The target is a GAF domain-containing protein, or possibly one domain of it: MTAKIVEIIRHVLQDVRSSGLEEPRIEDLAWNDDPQALSAMIYSVRDSSGQGVSVRRDLPRAEQLVSVADQVQEWVIEENGPTNSNWPQCPWHPNNHPLAAQLVGAQGVWACPVLRTPAAIIGDLRAKGADE

The starting design is a 93-residue minibinder: NIIERVREILEEYLRVLIRLRDEEIDDRRARERIYRMIEEGRRLSREVRGRPGREMFFVFMLLRLLRGALRYPNMREIAEEMIEEARELLREI

Folding the sequences together gives this model.
């Protein structure tokens, strides 16, 4: 069963929220007419501008997650740039490059693009929050 | 016409990438131009909101290309790939 793209976007947006960044609004409106695509839109709460998000329907869930994380990252970096464009921050190179969404085994992770070391599972960038 | 505006932005993007590849402009200057193109793309995305179709598709494809370029710390290193992606999208319009 192919997961709905909106659920995948929400999963990635957990990392945006845990980073203290403003989340976009999701609109469940398909814009890619390729029958092999799942698509939805995200919208800036700031100016109502949007961006499409699209993945291949027939990919494994982890690959869909990596693709969506990559697309959401593009939006986040531009939406918060140029002053806050290093997201997700790489813990080994905090001022050089953001983490990259990658598939490691069967799991989608945020990893350092230089070291190739996973830093977090996508959706769990800050797996433990405050003591509550 | 929204499609014509998308084509015009994409042609300007292609020119910027070629000049970046050929070292006629630096990374900072290229980023400044791309941010201005994205601002226009944002306006277009508001114009097509709620109207799925050819216009929305190409506005979103344009924004994906432009935003995708900004995350690389050295755009010159990937300029050839970005040029090819831009040319492919132009051929579809």
């Amino acid at each position: 069963m192919t997961a709905k793209i909106v659920e995948i976007i929400r999963h990635v947006l957990q990392d945006v929220r845990s980073s203290g960044l403003e989340e976009p609004r999701i609109e469940d409106l398909a814009w890619n007419d390729d029958p092999q695509a799942l698509s939805a839109m995200i919208y800036s709460v700031r100016d109502s501008s949007g961006q499409g998000v699209s993945v291949r329907r027939d990919l494994p869930r982890a690959e869909q997650l990596v693709s969506v994380a990559d697309q959401v990252q593009e939006w986040v970096i531009e939406e918060n740039g140029p002053t806050n464009s290093n997201w997700p921050q790489c813990p080994w190179h905090p001022n050089n490059h953001p983490l990259a969404a990658q598939l490691v085994g069967a799991q989608g992770v945020w990893a350092c693009p230089v070291l190739r070391t996973p830093a977090a599972i996508i959706g769990d960038l800050r797996a433990k929050g405050a003591d509550e | 016409n929204i499609i014509e505006r998308v084509r015009e932005i994409l042609e300007e993007y292609l020119r910027v990438l070629i000049r970046l590849r050929d070292e006629e402009i630096d990374d900072r200057r290229a980023r400044e131009r791309i941010y201005r193109m994205i601002e226009e793309g944002r306006r277009l995305s508001r114009e097509v909101r709620g109207r799925p179709g050819r216009e929305m598709f190409f506005v979103f494809m344009l924004l994906r290309l432009l935003r995708g370029a900004l995350r690389y710390p050295n755009m010159r290193e990937i300029a050839e790939e970005m040029i090819e992606e831009a040319r492919e999208l132009l051929r579809e319009i």

The site has an acidic side, where the target's Asp47 and a helix bearing Asp70, Glu74, Glu78 and Glu79 meet arginines from the binder's second and third helices. Nearby, the third helix lays nonpolar side chains against the target's Trp31 and Met41, beside a strand running through Gly50 and Gln51.

All structures here are computed, and every verdict on binding is a prediction from those models, not a measurement. Each design makes one swap in the incumbent, the best binder so far.

Problem: What happens on changing isoleucine 38 to leucine in the binder's second helix?

Solution: The design underperforms badly in silico. Both side chains touch the target's Glu78, but the binder's Leu70 loses its own contact there. Moving the side chain's branch point may disturb the local fit, though the contacts hardly explain so large a drop.

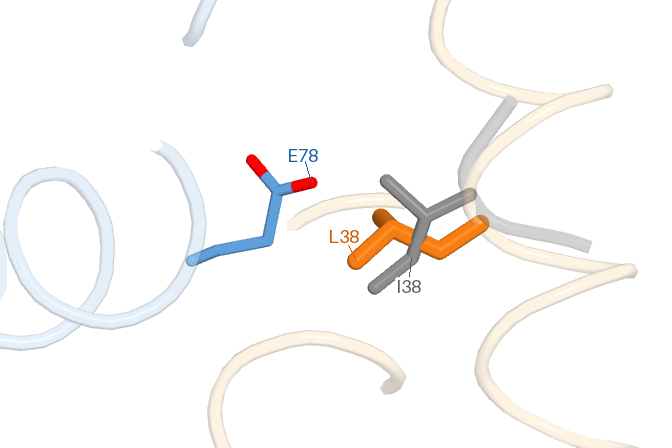
Isoleucine 38 to leucine beside the target's Glu78, with the old side chain gray, the new one orange and target residues blue. Here and below, any dashes link polar atoms that lie close in one sampled model; the discussion ignores those that don't recur across predictions.

Problem: What about isoleucine 38 to valine?

Solution: This swap is predicted to strengthen binding, and the design becomes the incumbent. The contact with the target's Glu78 is unchanged. Valine, like isoleucine and unlike leucine, branches right next to the backbone, so the position may favor that shape with less bulk.

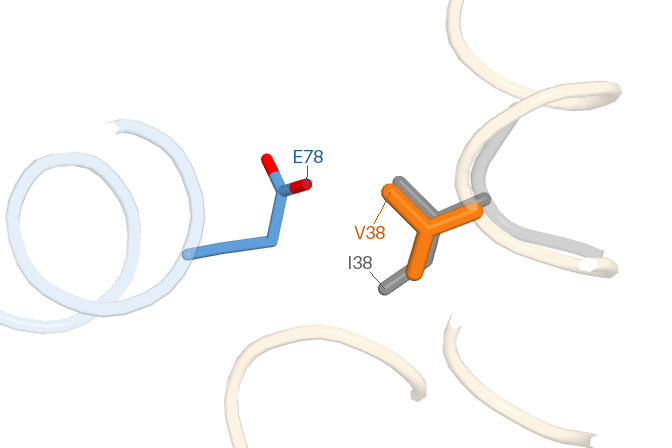
Isoleucine 38 to valine, next to the target's Glu78.

Problem: How does arginine 64 to proline fare in the third helix?

Solution: It is predicted to weaken binding sharply. Arginine forms a salt bridge with the target's Glu74 and touches Gln51 and Gln71, while proline reaches only Gln51. Proline also lacks the backbone hydrogen that helices use for hydrogen bonding, so distortion may compound the lost charge.

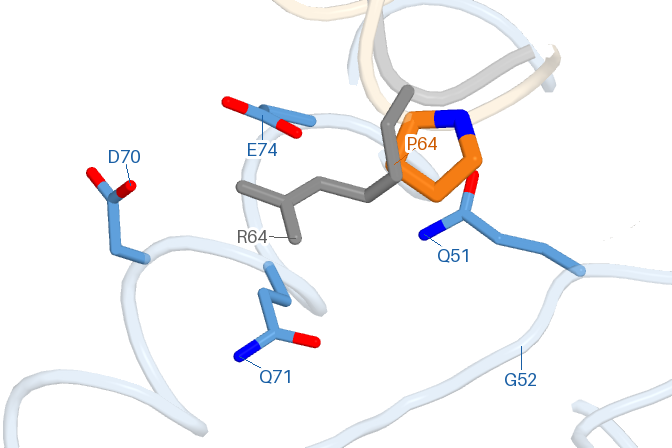
Arginine 64 to proline, with the target's Gln51, Gln71 and Glu74.

Problem: What does phenylalanine 60 to lysine do in the same helix?

Solution: The swap is predicted to be very harmful. Phenylalanine rests against the target's Trp31, Met41, Gln51 and Gly52, but the lysine variant cannot be placed reliably on the target. Burying a charge against this largely nonpolar patch is probably too costly.

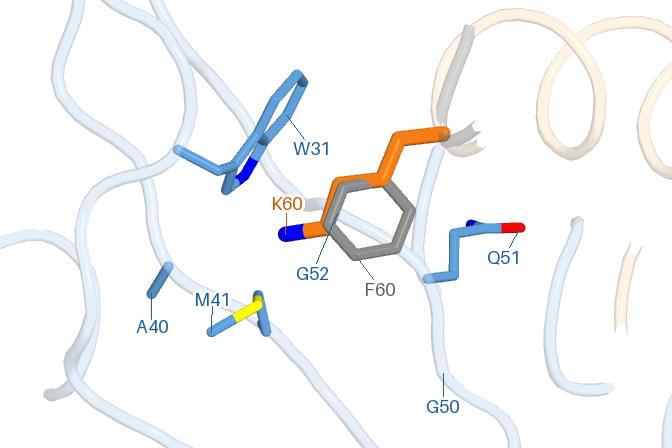
Phenylalanine 60 to lysine near the target's Trp31 and Met41, with the variant overlaid on the earlier pose.

Problem: Further along that helix, what comes of arginine 71 to lysine?

Solution: The design outperforms the incumbent in silico and replaces it. Lysine preserves the salt bridges to the target's Asp70 and Glu74 and the contact with Ile77, while a hydrogen bond to Gln73 becomes a simple touch. The positive charge survives, but the contacts do not reveal why lysine is preferred.

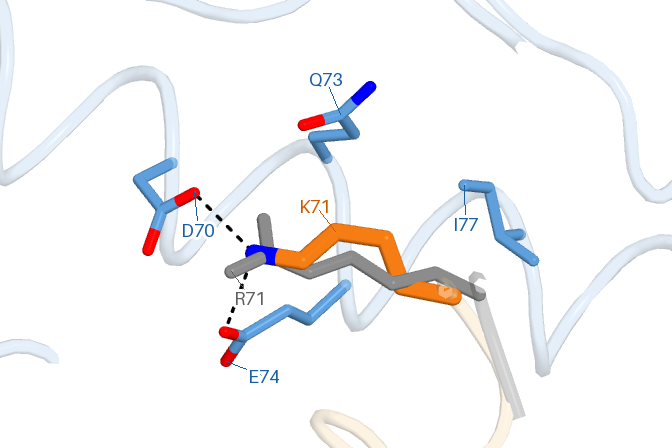
Arginine 71 to lysine, facing the target's Asp70, Gln73, Glu74 and Ile77.

Problem: And if the next swap is lysine 71 to phenylalanine?

Solution: The binder is predicted to bind far more weakly. It adopts a different pose, with residue 71 leaving the target's Asp70 and Glu74 for Trp31, Met41, Gln51 and Gly52. The ring cannot form salt bridges and may be drawn to the nonpolar patch instead.

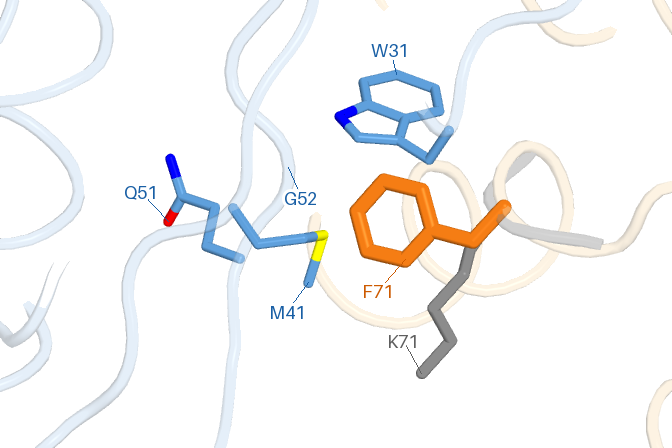
Lysine 71 to phenylalanine by the target's Trp31 and Met41, with the old binder superimposed on the new pose.

Problem: What is the effect of isoleucine 18 to glutamate in the first helix?

Solution: It is predicted to be harmless, with no real gain, so the incumbent stays. Neither residue makes lasting contact with the target, which probably explains why such a different side chain matters so little.

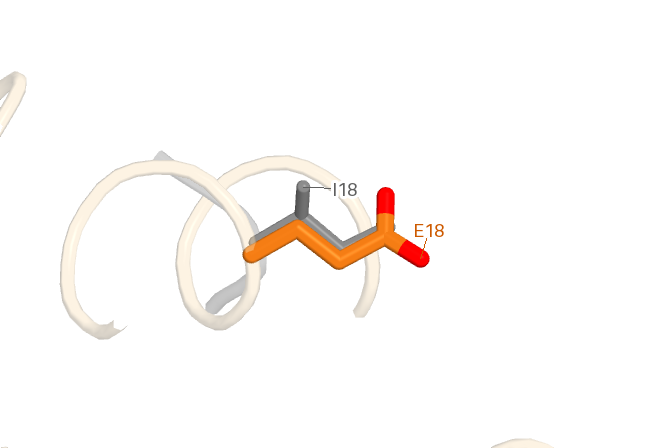
Isoleucine 18 to glutamate, with no target residue near enough to show.

Problem: Back in the second helix, how does arginine 46 to tyrosine do?

Solution: It underperforms by a wide margin in silico. Arginine pairs with the target's Asp47 and lies along Ser48 and Ser49, whereas tyrosine keeps only Ser48. The missing salt bridge is the likeliest cause, although the binder also loses touch with the target's Ile77 and His97.

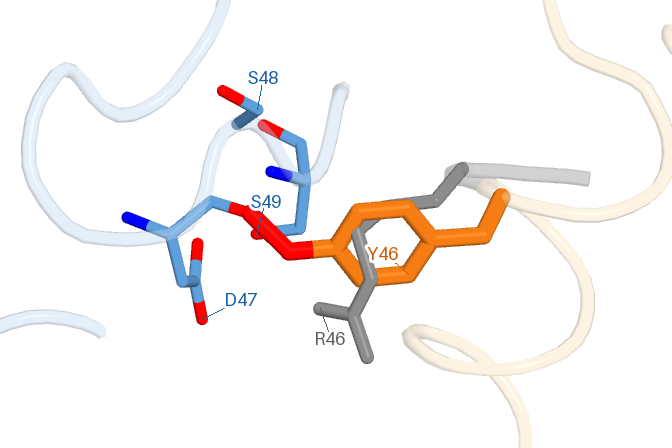
Arginine 46 to tyrosine, alongside the target's Asp47, Ser48 and Ser49.

Problem: Does leucine 70 to isoleucine, in the third helix, make a difference?

Solution: Predicted binding is about the same, and the swap is not kept. Either side chain only grazes the target's Ile77 and Glu78, so their difference in shape seems to count for little.

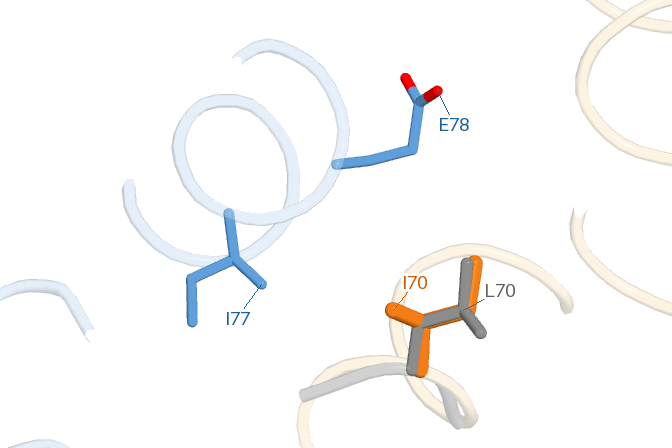
Leucine 70 to isoleucine, near the target's Ile77 and Glu78.

Problem: One helical turn away, what follows from arginine 67 to histidine?

Solution: This is predicted to weaken binding greatly. Arginine hydrogen-bonds to the target's Gln51 and Gly50 backbone, leans on Glu74 and Trp75, and forms a salt bridge with Glu78. Histidine retains the Gln51 bond and touches both glutamates, but loses Gly50, Trp75 and the salt bridge. It is probably too short, and too rarely charged, to tie the target's strand and helix together.

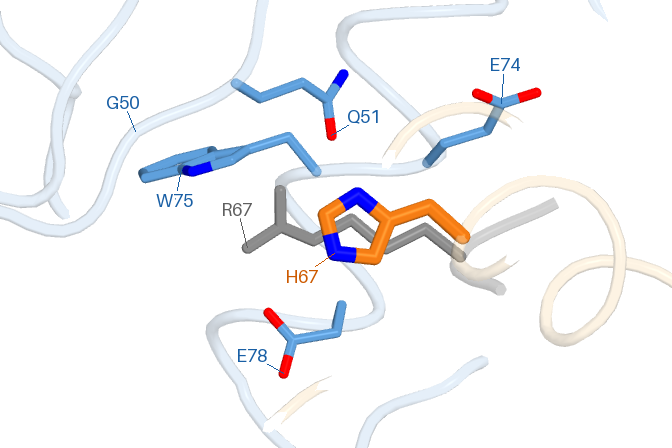
Arginine 67 to histidine, among the target's Gly50, Gln51, Glu74, Trp75 and Glu78.

Problem: In the loop before the third helix, what does proline 52 to arginine bring?

Solution: The design is predicted to bind much more weakly. Proline sits against the target's Leu29, while arginine finds no stable partner. Beyond that small nonpolar contact, proline's rigidity may help hold the loop in shape.

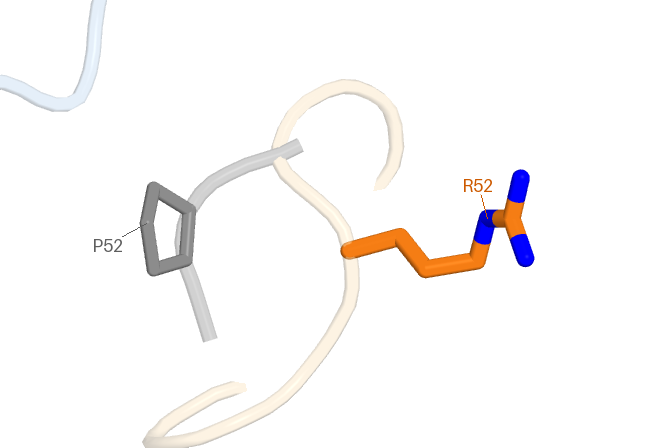
Proline 52 to arginine, with the old binder overlaid on the new pose and no target residue close enough to draw.

Problem: How does the model respond to lysine 71 to isoleucine?

Solution: It predicts a very harmful swap. The pose changes again, and residue 71 abandons the target's Asp70 and Glu74 for Trp31 and Met41. With both a ring and a branched chain behaving this way, positive charge here appears to help fix the binder's orientation.

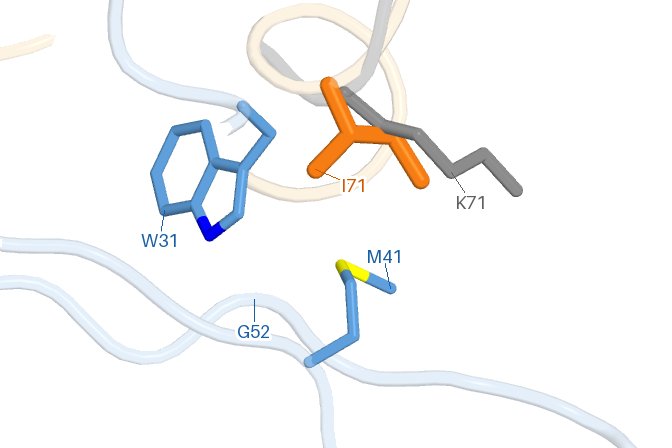
Lysine 71 to isoleucine by the target's Trp31, Met41 and Gly52, with the old binder superimposed on the new pose.

Problem: Where does phenylalanine 60 to methionine lead?

Solution: The design is predicted to bind more tightly and takes over as incumbent. Methionine keeps the target's Trp31, Met41, Gln51 and Gly52 within reach and adds Gly50. The binder's Met61 now meets Trp31, and its Met56 trades Met41 for Leu29, though its Lys71 slips off Ile77. A flexible nonpolar chain may mold to this patch better than a rigid ring.

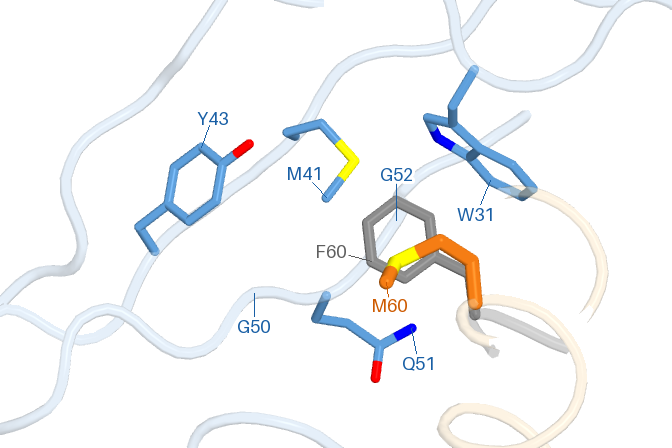
Phenylalanine 60 to methionine, against the target's Trp31, Met41, Gly50, Gln51 and Gly52.

Problem: What about proline 73 to phenylalanine, in the loop after the third helix?

Solution: The swap is predicted to be neutral, leaving the incumbent in place. Proline touches the target's His97, and phenylalanine extends that to Asn96 and Pro98. Covering more of this target loop does not, in this case, improve the prediction.

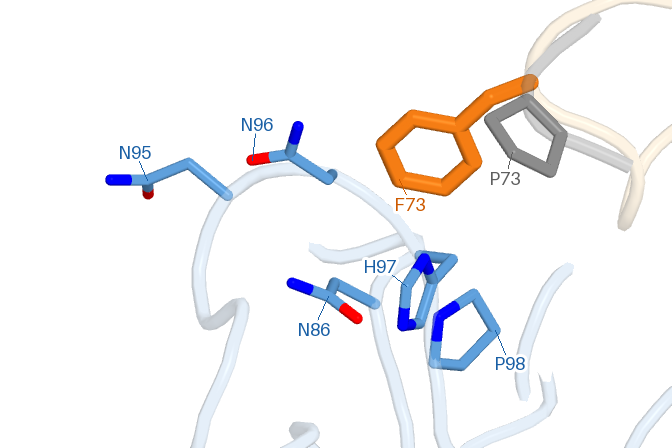
Proline 73 to phenylalanine, beside the target's Asn96, His97 and Pro98.

Problem: How does methionine 56 to leucine play out, early in the third helix?

Solution: It performs on a par with the incumbent in silico and is not adopted. Leucine lets go of the target's Leu29 but stays on Trp31, suggesting that a nonpolar contact with the tryptophan suffices here.

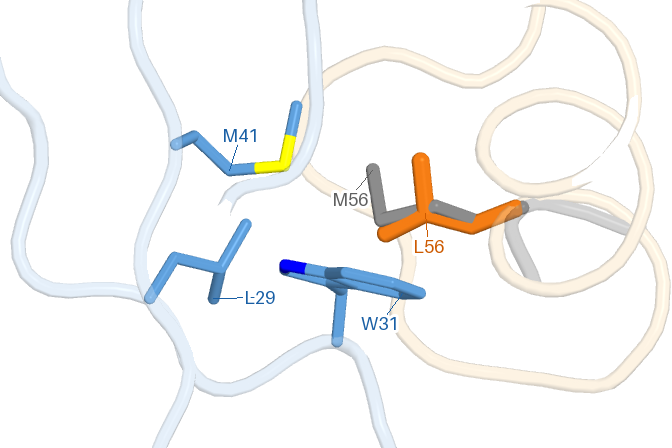
Methionine 56 to leucine, with the target's Leu29, Trp31 and Met41.

Problem: What happens with methionine 60 to tyrosine?

Solution: Binding is predicted to weaken substantially. Tyrosine touches the same target residues as methionine, but the binder's Met56 loses Leu29 and its Arg67 loses the hydrogen bond to the Gly50 backbone. Since phenylalanine is workable here, the ring alone is an unlikely culprit, and the added hydroxyl may crowd the patch or be costly to bury.

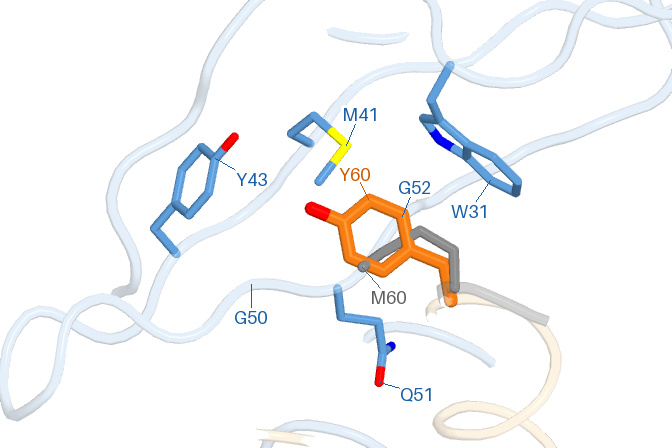
Methionine 60 to tyrosine, shown with the target's Trp31, Met41, Gly50, Gln51 and Gly52.

Problem: What is the outcome of arginine 64 to tryptophan?

Solution: The design underperforms in silico. Tryptophan stays against the target's Gln71 and picks up Ser54, but gives up the salt bridge to Glu74. Proline loses that same bridge, which points to the charge as important. Tryptophan's smaller penalty may reflect its easier fit in a helix.

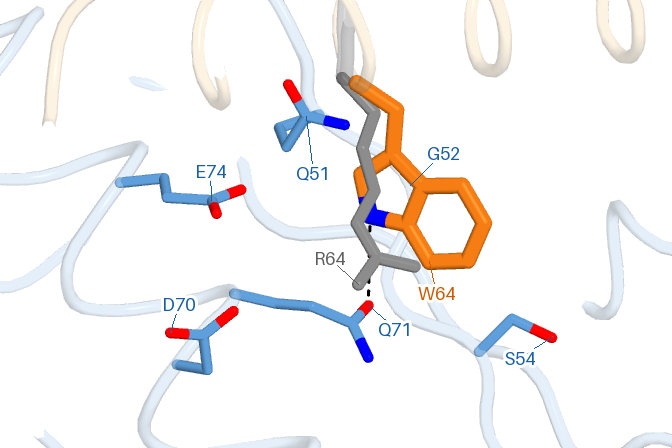
Arginine 64 to tryptophan, near the target's Ser54, Gln71 and Glu74.

Problem: How does serine 45 to asparagine fare in the second helix?

Solution: It is predicted to be highly harmful. Asparagine keeps serine's hydrogen bond to the target's Gly50 backbone and adds a contact with Ser49. However, the binder's Arg46 comes off Ser48 and its Leu70 off Glu78, so the larger side chain may be wedging a close fit apart.

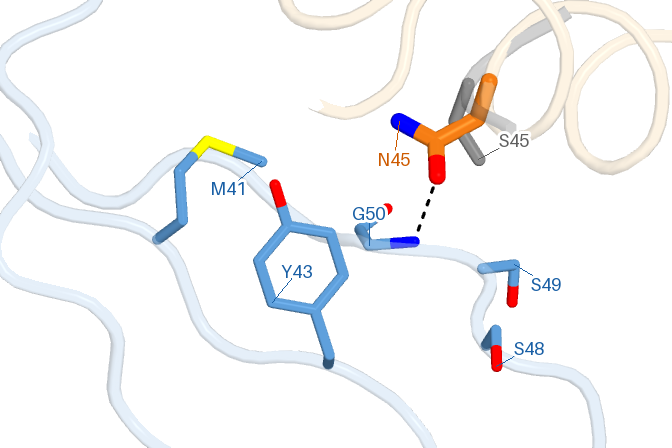
Serine 45 to asparagine, next to the target's Ser48, Ser49 and Gly50.

The best design overall carries isoleucine 38 to valine, arginine 71 to lysine and phenylalanine 60 to methionine. It far outperforms the starting design in silico, and its interface is modelled with confidence.

Its sequence is: NIIERVREILEEYLRVLIRLRDEEIDDRRARERIYRMVEEGRRLSREVRGRPGREMFFVMMLLRLLRGALKYPNMREIAEEMIEEARELLREI

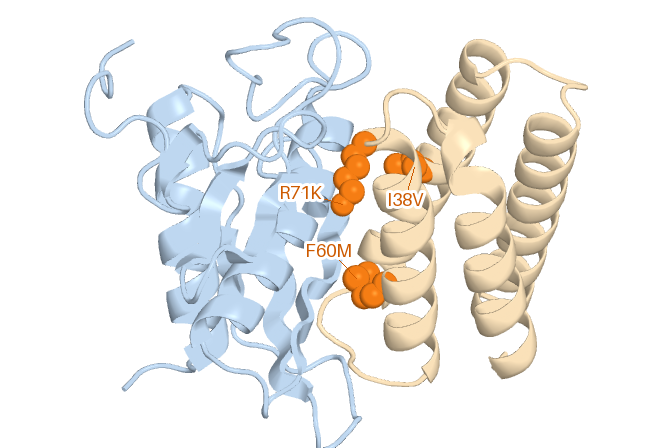
The final complex, with the target pale blue, the binder pale orange and the side chains that differ from the start as orange spheres.

Against this target, the predictions favor positive charge facing the acidic residues. That means binder Arg46 for Asp47, Arg64 for Glu74, Arg67 for Glu78, and lysine ahead of arginine at 71 for Asp70 and Glu74. The binder's Arg42 also pairs with Asp47, Glu78 and Glu79, though no swap tests it.

On the target's Trp31 and Met41 patch, they favor a flexible nonpolar side chain at binder position 60, with methionine the best of those tried, and accept methionine or leucine at 56. Compact residues do best at other close approaches: valine at 38, serine at 45 and proline at 52. Positions 18, 70 and 73 tolerate the swaps tried without gaining from them.

The changes the predictions warn against are removing the binder's salt-bridging charges, putting lysine or tyrosine at 60, placing proline within the third helix, and using leucine at 38, asparagine at 45 or arginine at 52.